# A Nanobody on a Bacterial Sigma Factor Domain: Mutations Across the Interface

The target is a bacterial RNA polymerase sigma factor 70 region 4 type 2 domain-containing protein.

Target sequence: MTDWQGIVGRHSGLVWRTAYRLLGNEADAADCFQEAFVAALELSRRQRVRNWPGLLQQLSTRKALDALRDRSRRARRSGQPADWMAVPSRNPQPGQEAEAAELAAGLRQGLADLPHEQAEVFCLRYLNDLRYREIARLLGLKTSGVGVLLHRARQQLRQRLSSEKVRSDVEVSP

Starting nanobody, numbered sequentially like the target: DVQLQASGGGSVQAGGSLRLSCVASQNLSNFIFVGWYRQVPGSQRERVALIFGSKTVYAGSVEGRFTISRDNAKNSIYLQMNNLKPEDSAVYYCRAQSYRSYWGQGTQVTVSS

This is the structural model for those sequences.
């Protein structure tokens, strides 16, 4: 029997932080959080889930990236500047708000512009600290495929940040 | 087979207050998300307030004016609505959700100027 309350209790913090870091506001993060848990619970009705934290990180990352893409498309249609001019706050803040404020607007835009798999693998690796084998298992990829996607993601994000001269408090690792 | 019964709607002048109630037929602890939504004819339902775990989230248009709460002993969810405005007029629905979503029947709130 699946213990829904136990799963939510053990993993809600992780899922919330994953969503909030990428989306930067409570309303969008709550939508993402709700959708990720519902998707995970629906999947668990059809198959055994062996890695709840990994699945929830994958699903919350995917939903958050979709929301970022929708946000980016709306901004372009409204005539708003493509570049985000906001500078992340460095002031000490309680937990989740400090983490969200640290993710630079340039990185969010870069992630929204990446091909879906590249953005997802990047976030799972560098924002959620999942290892290559875990990412490969979650996404149905070979470990070498994860490496290729990460290489391409880092290359495109480095080029974008260099050409746009956007400051970021989140370091993009080689 | 979860039933949610919403009540407490009515007519009130702008600046007034109302308290909505929603009683569940099962223990509220069986649900991950509980909240209130509202709908104006011709529009999609919008989230007004949501509780999950120890967190609450409000729509920006009601923050500071509305307060959601729950009473697990009575299997009830409440929405205290203060300083009501004509734009708050809508049918208000309570919702309880895990992998399935259950909705109350709705209660009309009408705010006149």
């Amino acid at each position: 029997m699946t213990d829904w309350q136990g799963i939510v209790g053990r993993h809600s913090g992780l899922v919330w932080r994953t969503a909030y870091r990428l989306l930067g506001n409570e309303a969008d993060a709550a939508d993402c959080f709700q959708e990720a848990f519902v998707a995970a619970l629906e999947l668990s009705r059809r198959q055994r889930v062996r890695n709840w934290p990994g699945l929830l990180q994958q699903l919350s990352t995917r939903k958050a990236l979709d929301a970022l893409r929708d946000r980016s498309r709306r901004a372009r249609r409204s005539g708003q500047p493509a570049d985000w001019m906001a500078v992340p706050s460095r002031n000490p803040q309680p937990g989740q708000e400090a983490e969200a404020a640290e993710l630079a607007a340039g990185l969010r835009q870069g992630l929204a512009d990446l091909p879906h798999e590249q953005a997802e693998v990047f976030c799972l690796r560098y924002l959620n600290d999942l290892r290559y084998r875990e990412i490969a298992r979650l996404l149905g990829l070979k470990t070498s495929g994860v490496g290729v996607l990460l290489h391409r993601a880092r290359q495109q994000l480095r080029q974008r940040l260099s050409s746009e001269k956007v400051r970021s408090d989140v370091e993009v690792s080689p | 087979d979860v039933q949610l019964q919403a009540s407490g709607g009515g007519s009130v002048q702008a600046g007034g207050s109302l308290r909505l109630s929603c009683v569940a037929s099962q223990n509220l602890s069986n649900f991950i998300f509980v909240g209130w939504y509202r709908q104006v004819p011709g529009s999609q339902r919008e989230r007004v307030a949501l509780i999950f775990g120890s967190k609450t989230v409000y729509a920006g248009s009601v923050e500071g004016r509305f307060t959601i709460s729950r009473d697990n002993a009575k299997n009830s969810i409440y929405l205290q609505m203060n300083n009501l405005k004509p734009e708050d007029s809508a049918v208000y629905y309570c919702r309880a959700q895990s992998y399935r979503s259950y909705w109350g029947q709705g209660t009309q709130v009408t705010v006149s100027s």

Structures and outcomes alike are computed: the verdicts on binding reflect how good each interface is predicted to be, and no experiment stands behind them.

## CDR1 and CDR2 on the Target's Helices

N30D likely makes the binder, relative to the incumbent (here the starting design), neither tighter nor looser. Residue 30 lies in CDR1, and neither the original Asn30 nor Asp30 makes a steady contact with the target. The mutation adds a negative charge, but with no partner in reach that charge probably has little to act on. The starting design remains the incumbent.

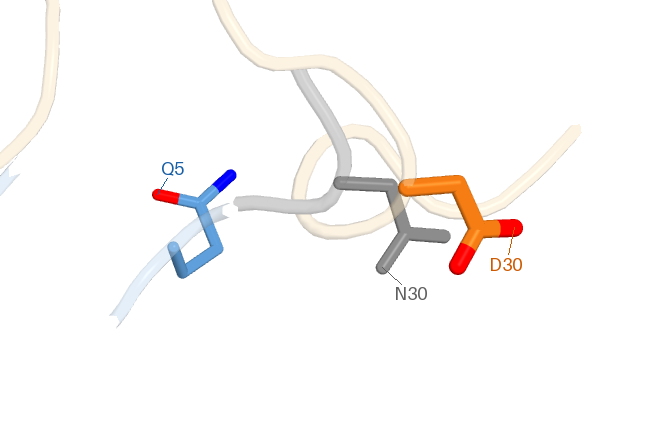
Close-up of N30D, with the old side chain in gray, the new one in orange and the target's Gln5 in blue. These views use one predicted model apiece and draw its polar contacts as dashes; a bond that most other predictions lack is treated as absent in the text.

Consider K55Y/Q97Y. Relative to the incumbent, the predicted affinity of this mutant for the target is lowered. In the incumbent, Lys55 of CDR2 packs against the target's Trp16, and Gln97 of CDR3 hydrogen-bonds to the target's Gln34. Neither new tyrosine is placed reliably by the model, so the contacts cannot divide the loss between them. Tyrosine is bulkier than glutamine and aromatic, and may simply fit poorly at position 97. The incumbent stays.

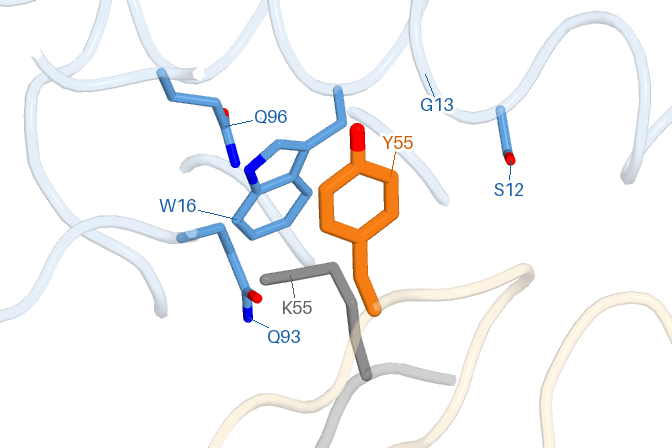
Close-up of K55Y, with the target's Ser12, Gly13, Trp16, Gln93 and Gln96.

In the F52M/V57I mutant, the bond with the target is predicted to be stronger than in the incumbent. Both residues belong to CDR2. Met52 keeps the packing that Phe52 had on the target's Phe33. Val57 packs on the target's Trp16 and Glu26, whereas Ile57 packs on Trp16 and Ala30. Elsewhere, the binder's Tyr37 gains a hydrogen bond to the target's Gln34. Isoleucine is slightly larger than valine and may cover more of this nonpolar surface, though the two mutations are not separated. This mutant becomes the incumbent.

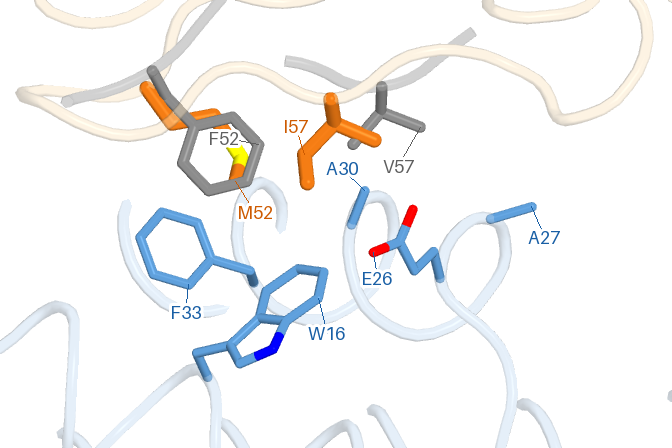
Close-up of F52M/V57I, with the target's Trp16, Glu26, Ala27, Ala30 and Phe33.

## CDR3 and the Centre of CDR1

The next entry is the mutant I32V/Y99H, and its predicted verdict is neutral for binding. In CDR1, Val32 packs on the target's Trp4 and Val8 just as Ile32 does, which is plausible for a side chain only one carbon smaller and equally nonpolar. In CDR3, His99 still packs on the target's Arg45 but gives up the contact Tyr99 makes with Leu41. The hydrogen bond from the binder's Tyr37 to Gln34 is also lost, with no visible penalty overall. The incumbent is unchanged.

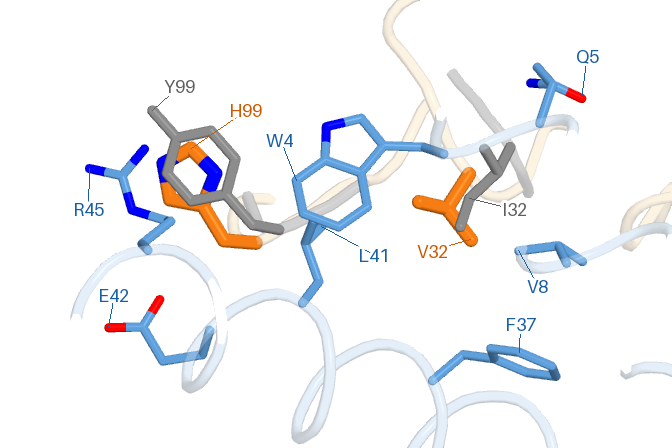
Close-up of I32V/Y99H, with the target's Trp4, Gln5, Val8, Phe37, Leu41, Glu42 and Arg45.

Once S98T is introduced, the modelled interaction between this binder and the target persists essentially unaltered. Ser98, in CDR3, only grazes the target's Val38 and Leu41, and Thr98 grazes Val38 alone. Around it, Tyr99 picks up packing on the target's Glu42, while Tyr37 loses its hydrogen bond to Gln34 and Gln97 loses its packing on Val38. Threonine keeps serine's hydroxyl and adds one methyl group, so a small effect is unsurprising. The F52M/V57I design continues as the incumbent.

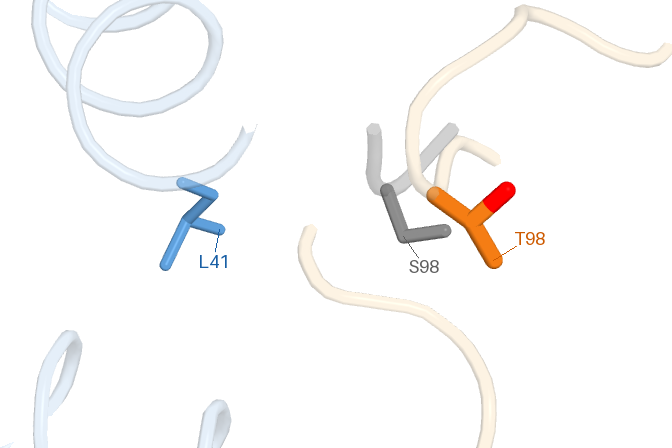
Close-up of S98T, with the target's Leu41.

F33Y/L50P likely makes the binder, relative to the incumbent, much looser. The binder's Phe33, in CDR1, packs on the target's Phe33, Gln34, Phe37 and Val38, and Leu50, in CDR2, packs on Gln34. The model commits to no placement for either replacement, so the contacts do not show which mutation does the harm. Proline is smaller than leucine and stiffens the chain, which may disturb this region, but that remains an inference. The incumbent is retained.

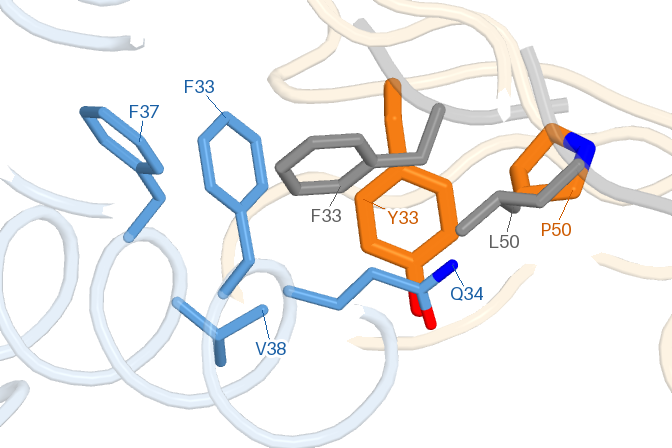
Close-up of F33Y/L50P, with the target's Phe33, Gln34, Phe37 and Val38.

## Position 33 and Its Neighbours

Consider N30L/F33Q/S98T. Relative to the incumbent, the predicted affinity of this mutant for the target is raised. The binder shifts on the target. Phe33's broad packing gives way to a Gln33 side chain that hydrogen-bonds to the backbone of the target's Ala30 and to Gln34, while still packing on the target's Phe33. The backbone of Thr98 also hydrogen-bonds to Gln34, and Leu30 makes no steady contact.

There are losses too: Phe31's backbone hydrogen bond to Gln5, Ile32's packing on Val8 and Tyr37's hydrogen bond to Gln34. In return, Ser29 now packs on Gln5, and Ile32 on the target's Phe33 and Gln34. Since S98T alone is predicted neutral in the same background, the gain probably needs at least one of the other two mutations. This mutant is the new incumbent.

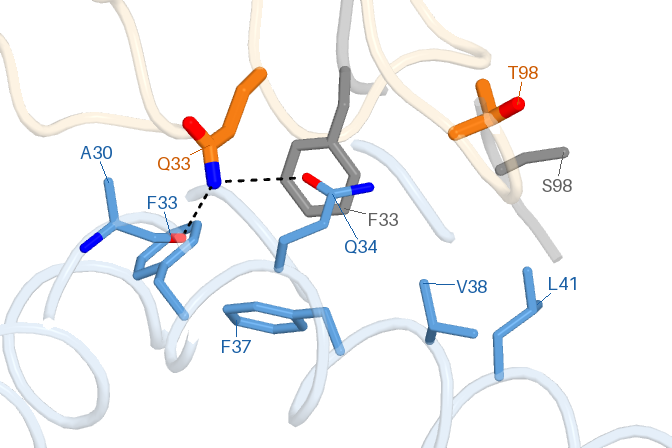
Close-up of F33Q/S98T, with the target's Ala30, Phe33, Gln34, Phe37, Val38 and Leu41.

In the S29T mutant, the bond with the target is predicted to be about as strong as in the incumbent. Residue 29 sits in CDR1 beside the target's Gln5, and both Ser29 and Thr29 pack on it. The two side chains share a hydroxyl and differ by one methyl group, which probably explains the small effect. The incumbent holds its place.

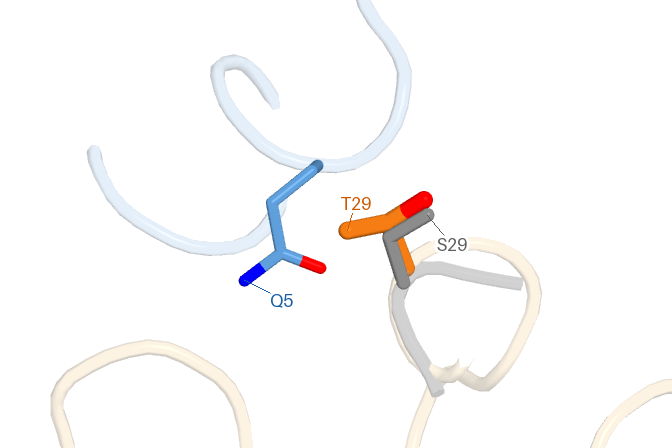
Close-up of S29T, with the target's Gln5.

The mutant S29D/Q33G/G53S follows, with a predicted verdict of strongly destabilizing for binding. Asp29 scarcely meets Gln5, and Gly33 loses every steady contact Gln33 had, as expected of a residue without a side chain. In CDR2, Ser53 packs on the target's Val8, which Gly53 only skims.

The binder shifts again. Arg47 gains a hydrogen bond to the backbone of the target's Ala27 and a salt bridge with Asp31, and Ile32 gains packing on Val8. Ile32 also loses the target's Phe33 and Gln34, however, and Met52 loses Trp16. The three mutations cannot be told apart here, and the incumbent stays.

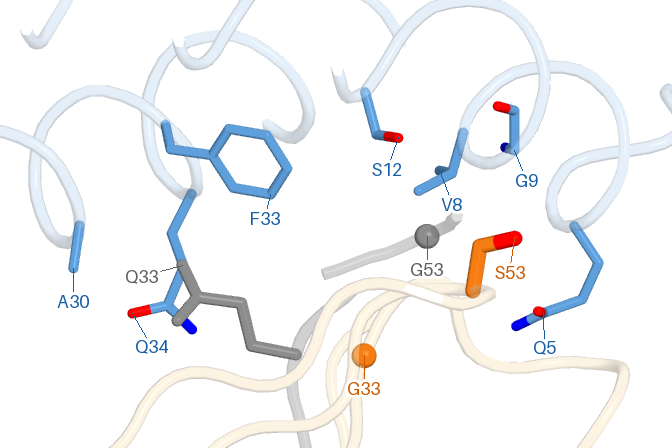
Close-up of G53S/Q33G, with the target's Gln5, Val8, Gly9, Ser12, Ala30, Phe33 and Gln34.

Once Q33F is introduced, the interaction between this binder and the target is predicted to weaken. This mutation stands alone, so it tests position 33 directly. Phe33 recovers its packing on the target's Phe33, Gln34, Phe37 and Val38, but the hydrogen bonds of Gln33 to Ala30 and Gln34 disappear. Phe31's backbone hydrogen bond to Gln5, Ile32's packing on Val8 and a salt bridge from Arg47 to Asp31 appear, while Ser29 loses Gln5 and Ile32 loses the target's Phe33 and Gln34. Phenylalanine's side chain cannot hydrogen-bond, and in this background the extra packing seems not to compensate. The incumbent keeps Gln33.

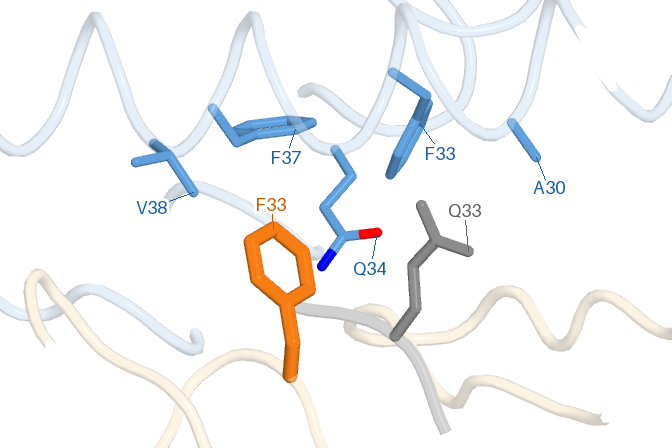
Close-up of Q33F, with the target's Ala30, Phe33, Gln34, Phe37 and Val38.

## Tyr99 and the CDR1 Loop

I32F/I57L/Y99V likely makes the binder, relative to the incumbent, far looser. Phe32 stays well packed, trading the target's Phe33 for Leu41. Leu57 keeps Trp16 but loses Glu26. The largest change is at position 99: Tyr99 packs on the target's Val38, Leu41, Glu42 and Arg45 and hydrogen-bonds to Arg45, whereas Val99 reaches only Val38. Valine is smaller and has no hydroxyl, which may account for part of the loss, although three mutations share it. A new salt bridge from Arg47 to Asp31 does not rescue the mutant. The incumbent stands.

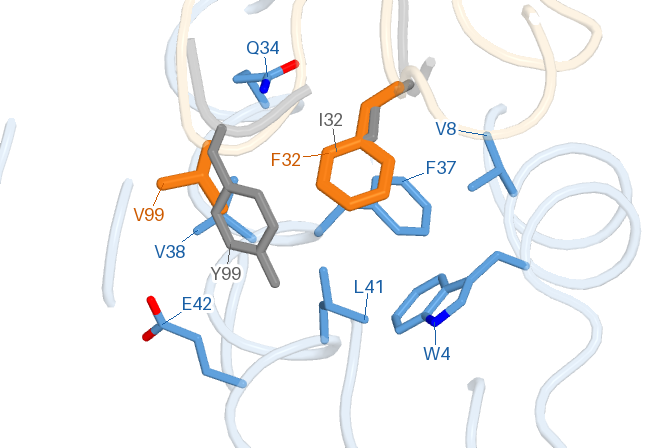
Close-up of I32F/Y99V, with the target's Trp4, Val8, Gln34, Phe37, Val38, Leu41 and Glu42.

Consider S29N/Y99F. Relative to the incumbent, the predicted affinity of this mutant for the target is lowered. Asn29 packs on Gln5 as Ser29 does. Phe99 keeps all of Tyr99's packing but loses the hydrogen bond to the target's Arg45, because phenylalanine lacks the hydroxyl. That loss is a reasonable suspect, though Asn29 cannot be excluded. The incumbent remains in place.

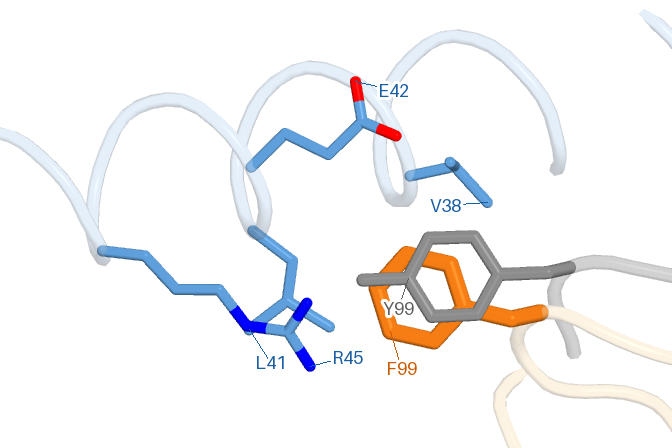
Close-up of Y99F, with the target's Val38, Leu41, Glu42 and Arg45.

In the F31K/Q97Y/Y99M mutant, the bond with the target is predicted to be far weaker than in the incumbent. Phe31 has no steady contact to lose, but Gln97 packs on the target's Gln34, and Tyr99 has its packing and its hydrogen bond to Arg45. None of the three new side chains receives a dependable position, so the contacts do not reveal which matters most. Methionine, at least, cannot replace tyrosine's hydroxyl. The incumbent is kept.

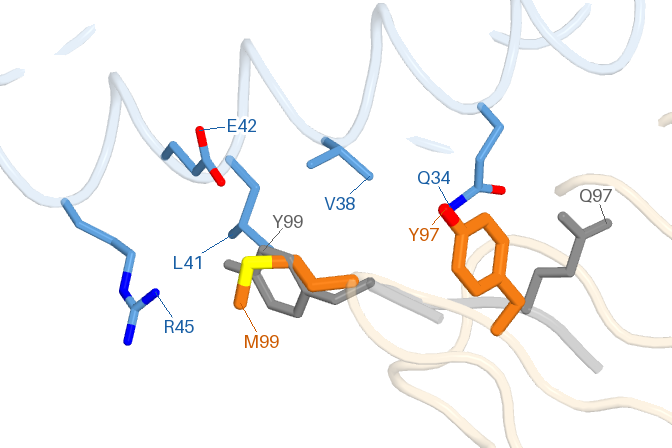
Close-up of Y99M/Q97Y, with the target's Gln34, Val38, Leu41, Glu42 and Arg45.

Next comes F31L, a single mutation, and its predicted verdict is strongly stabilizing for binding. The backbone of Leu31 hydrogen-bonds to the target's Trp4 and Gln5, where Phe31 had no steady contact. Neighbouring Leu30 now packs on Trp4 and Leu41, and its backbone hydrogen-bonds to Trp4. Ser29 stops packing on Gln5, and Tyr99 gives up Val38 and Glu42. The new contacts at position 31 belong to the backbone, so the side chain's influence is probably indirect: leucine, smaller than phenylalanine and not aromatic, may let the loop settle against the target. F31L becomes the incumbent.

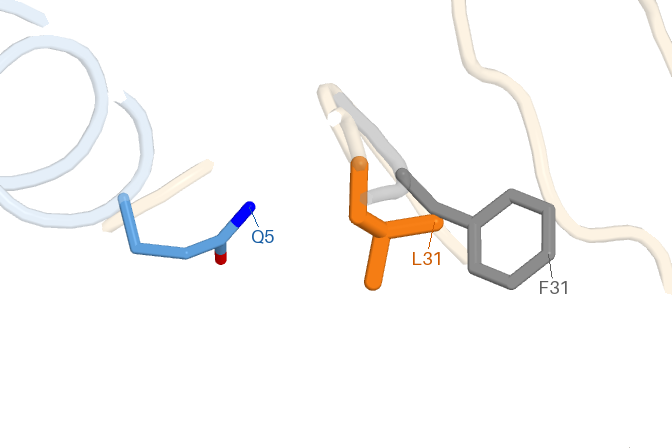
Close-up of F31L, with the target's Gln5.

Once L28R/S29F is introduced, the interaction between this binder and the target is predicted to weaken. Leu28 only brushes Gln5, and Arg28 makes no steady contact. The backbone hydrogen bond from Ser29 to Gln5 is lost, leaving Phe29 with a marginal touch. Tyr99 regains packing on Val38 and Glu42 and a hydrogen bond to Arg45, yet the balance is still unfavorable. Phenylalanine is much larger than serine and may crowd the loop away from Gln5, though Arg28 could contribute. The incumbent is unchanged.

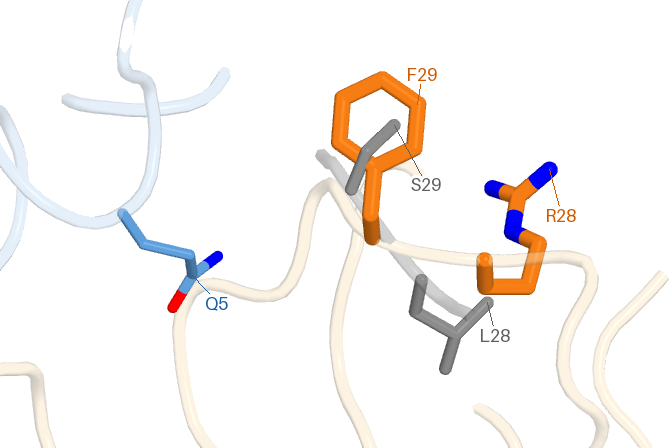
Close-up of S29F/L28R, with the target's Gln5.

The best design overall is therefore the F31L mutant, which also carries N30L, F33Q, F52M, V57I and S98T. It is predicted to bind far better than the starting design.

Best design: DVQLQASGGGSVQAGGSLRLSCVASQNLSLLIQVGWYRQVPGSQRERVALIMGSKTIYAGSVEGRFTISRDNAKNSIYLQMNNLKPEDSAVYYCRAQTYRSYWGQGTQVTVSS

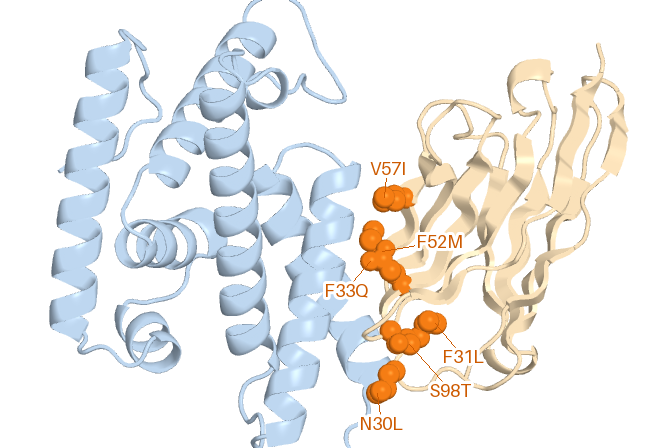
The whole final complex, with the target in pale blue, the binder in pale orange and the side chains that differ from the start as orange spheres.

## What This Target Wants from a Binder

The predictions favor a CDR1 that lies close to the target's Trp4 and Gln5. Leucine at position 31 has the clearest support, since it was tested alone. Leu30 joins the contact only once Leu31 is present. Position 29 favors a small hydroxyl side chain: serine and threonine are predicted equivalent, while aspartate, asparagine and phenylalanine appear only in weaker combinations. Position 32 favors a nonpolar side chain, and valine seems tolerated.

At position 33, glutamine is preferred to phenylalanine in the later background, where it hydrogen-bonds to Ala30 and Gln34. Glycine is best avoided, although its mutant carried other mutations.

In CDR2, Met52 and Ile57 are favored as a pair over the target's Trp16, Ala30 and Phe33. Lys55 packs on Trp16, and Ser54, never varied, hydrogen-bonds to Gly9 and Ser12. Proline at position 50 is a risk seen only in combination.

In CDR3, glutamine at position 97 is the safer choice, as both mutants with tyrosine there are predicted weaker. Tyr99 is less settled: valine, phenylalanine and methionine appear in weaker combinations, histidine in a neutral one, and the best design relies little on this residue. The broader lesson is that more packing does not guarantee a better prediction; well-placed hydrogen bonds and a loop that fits the surface appear to matter as much.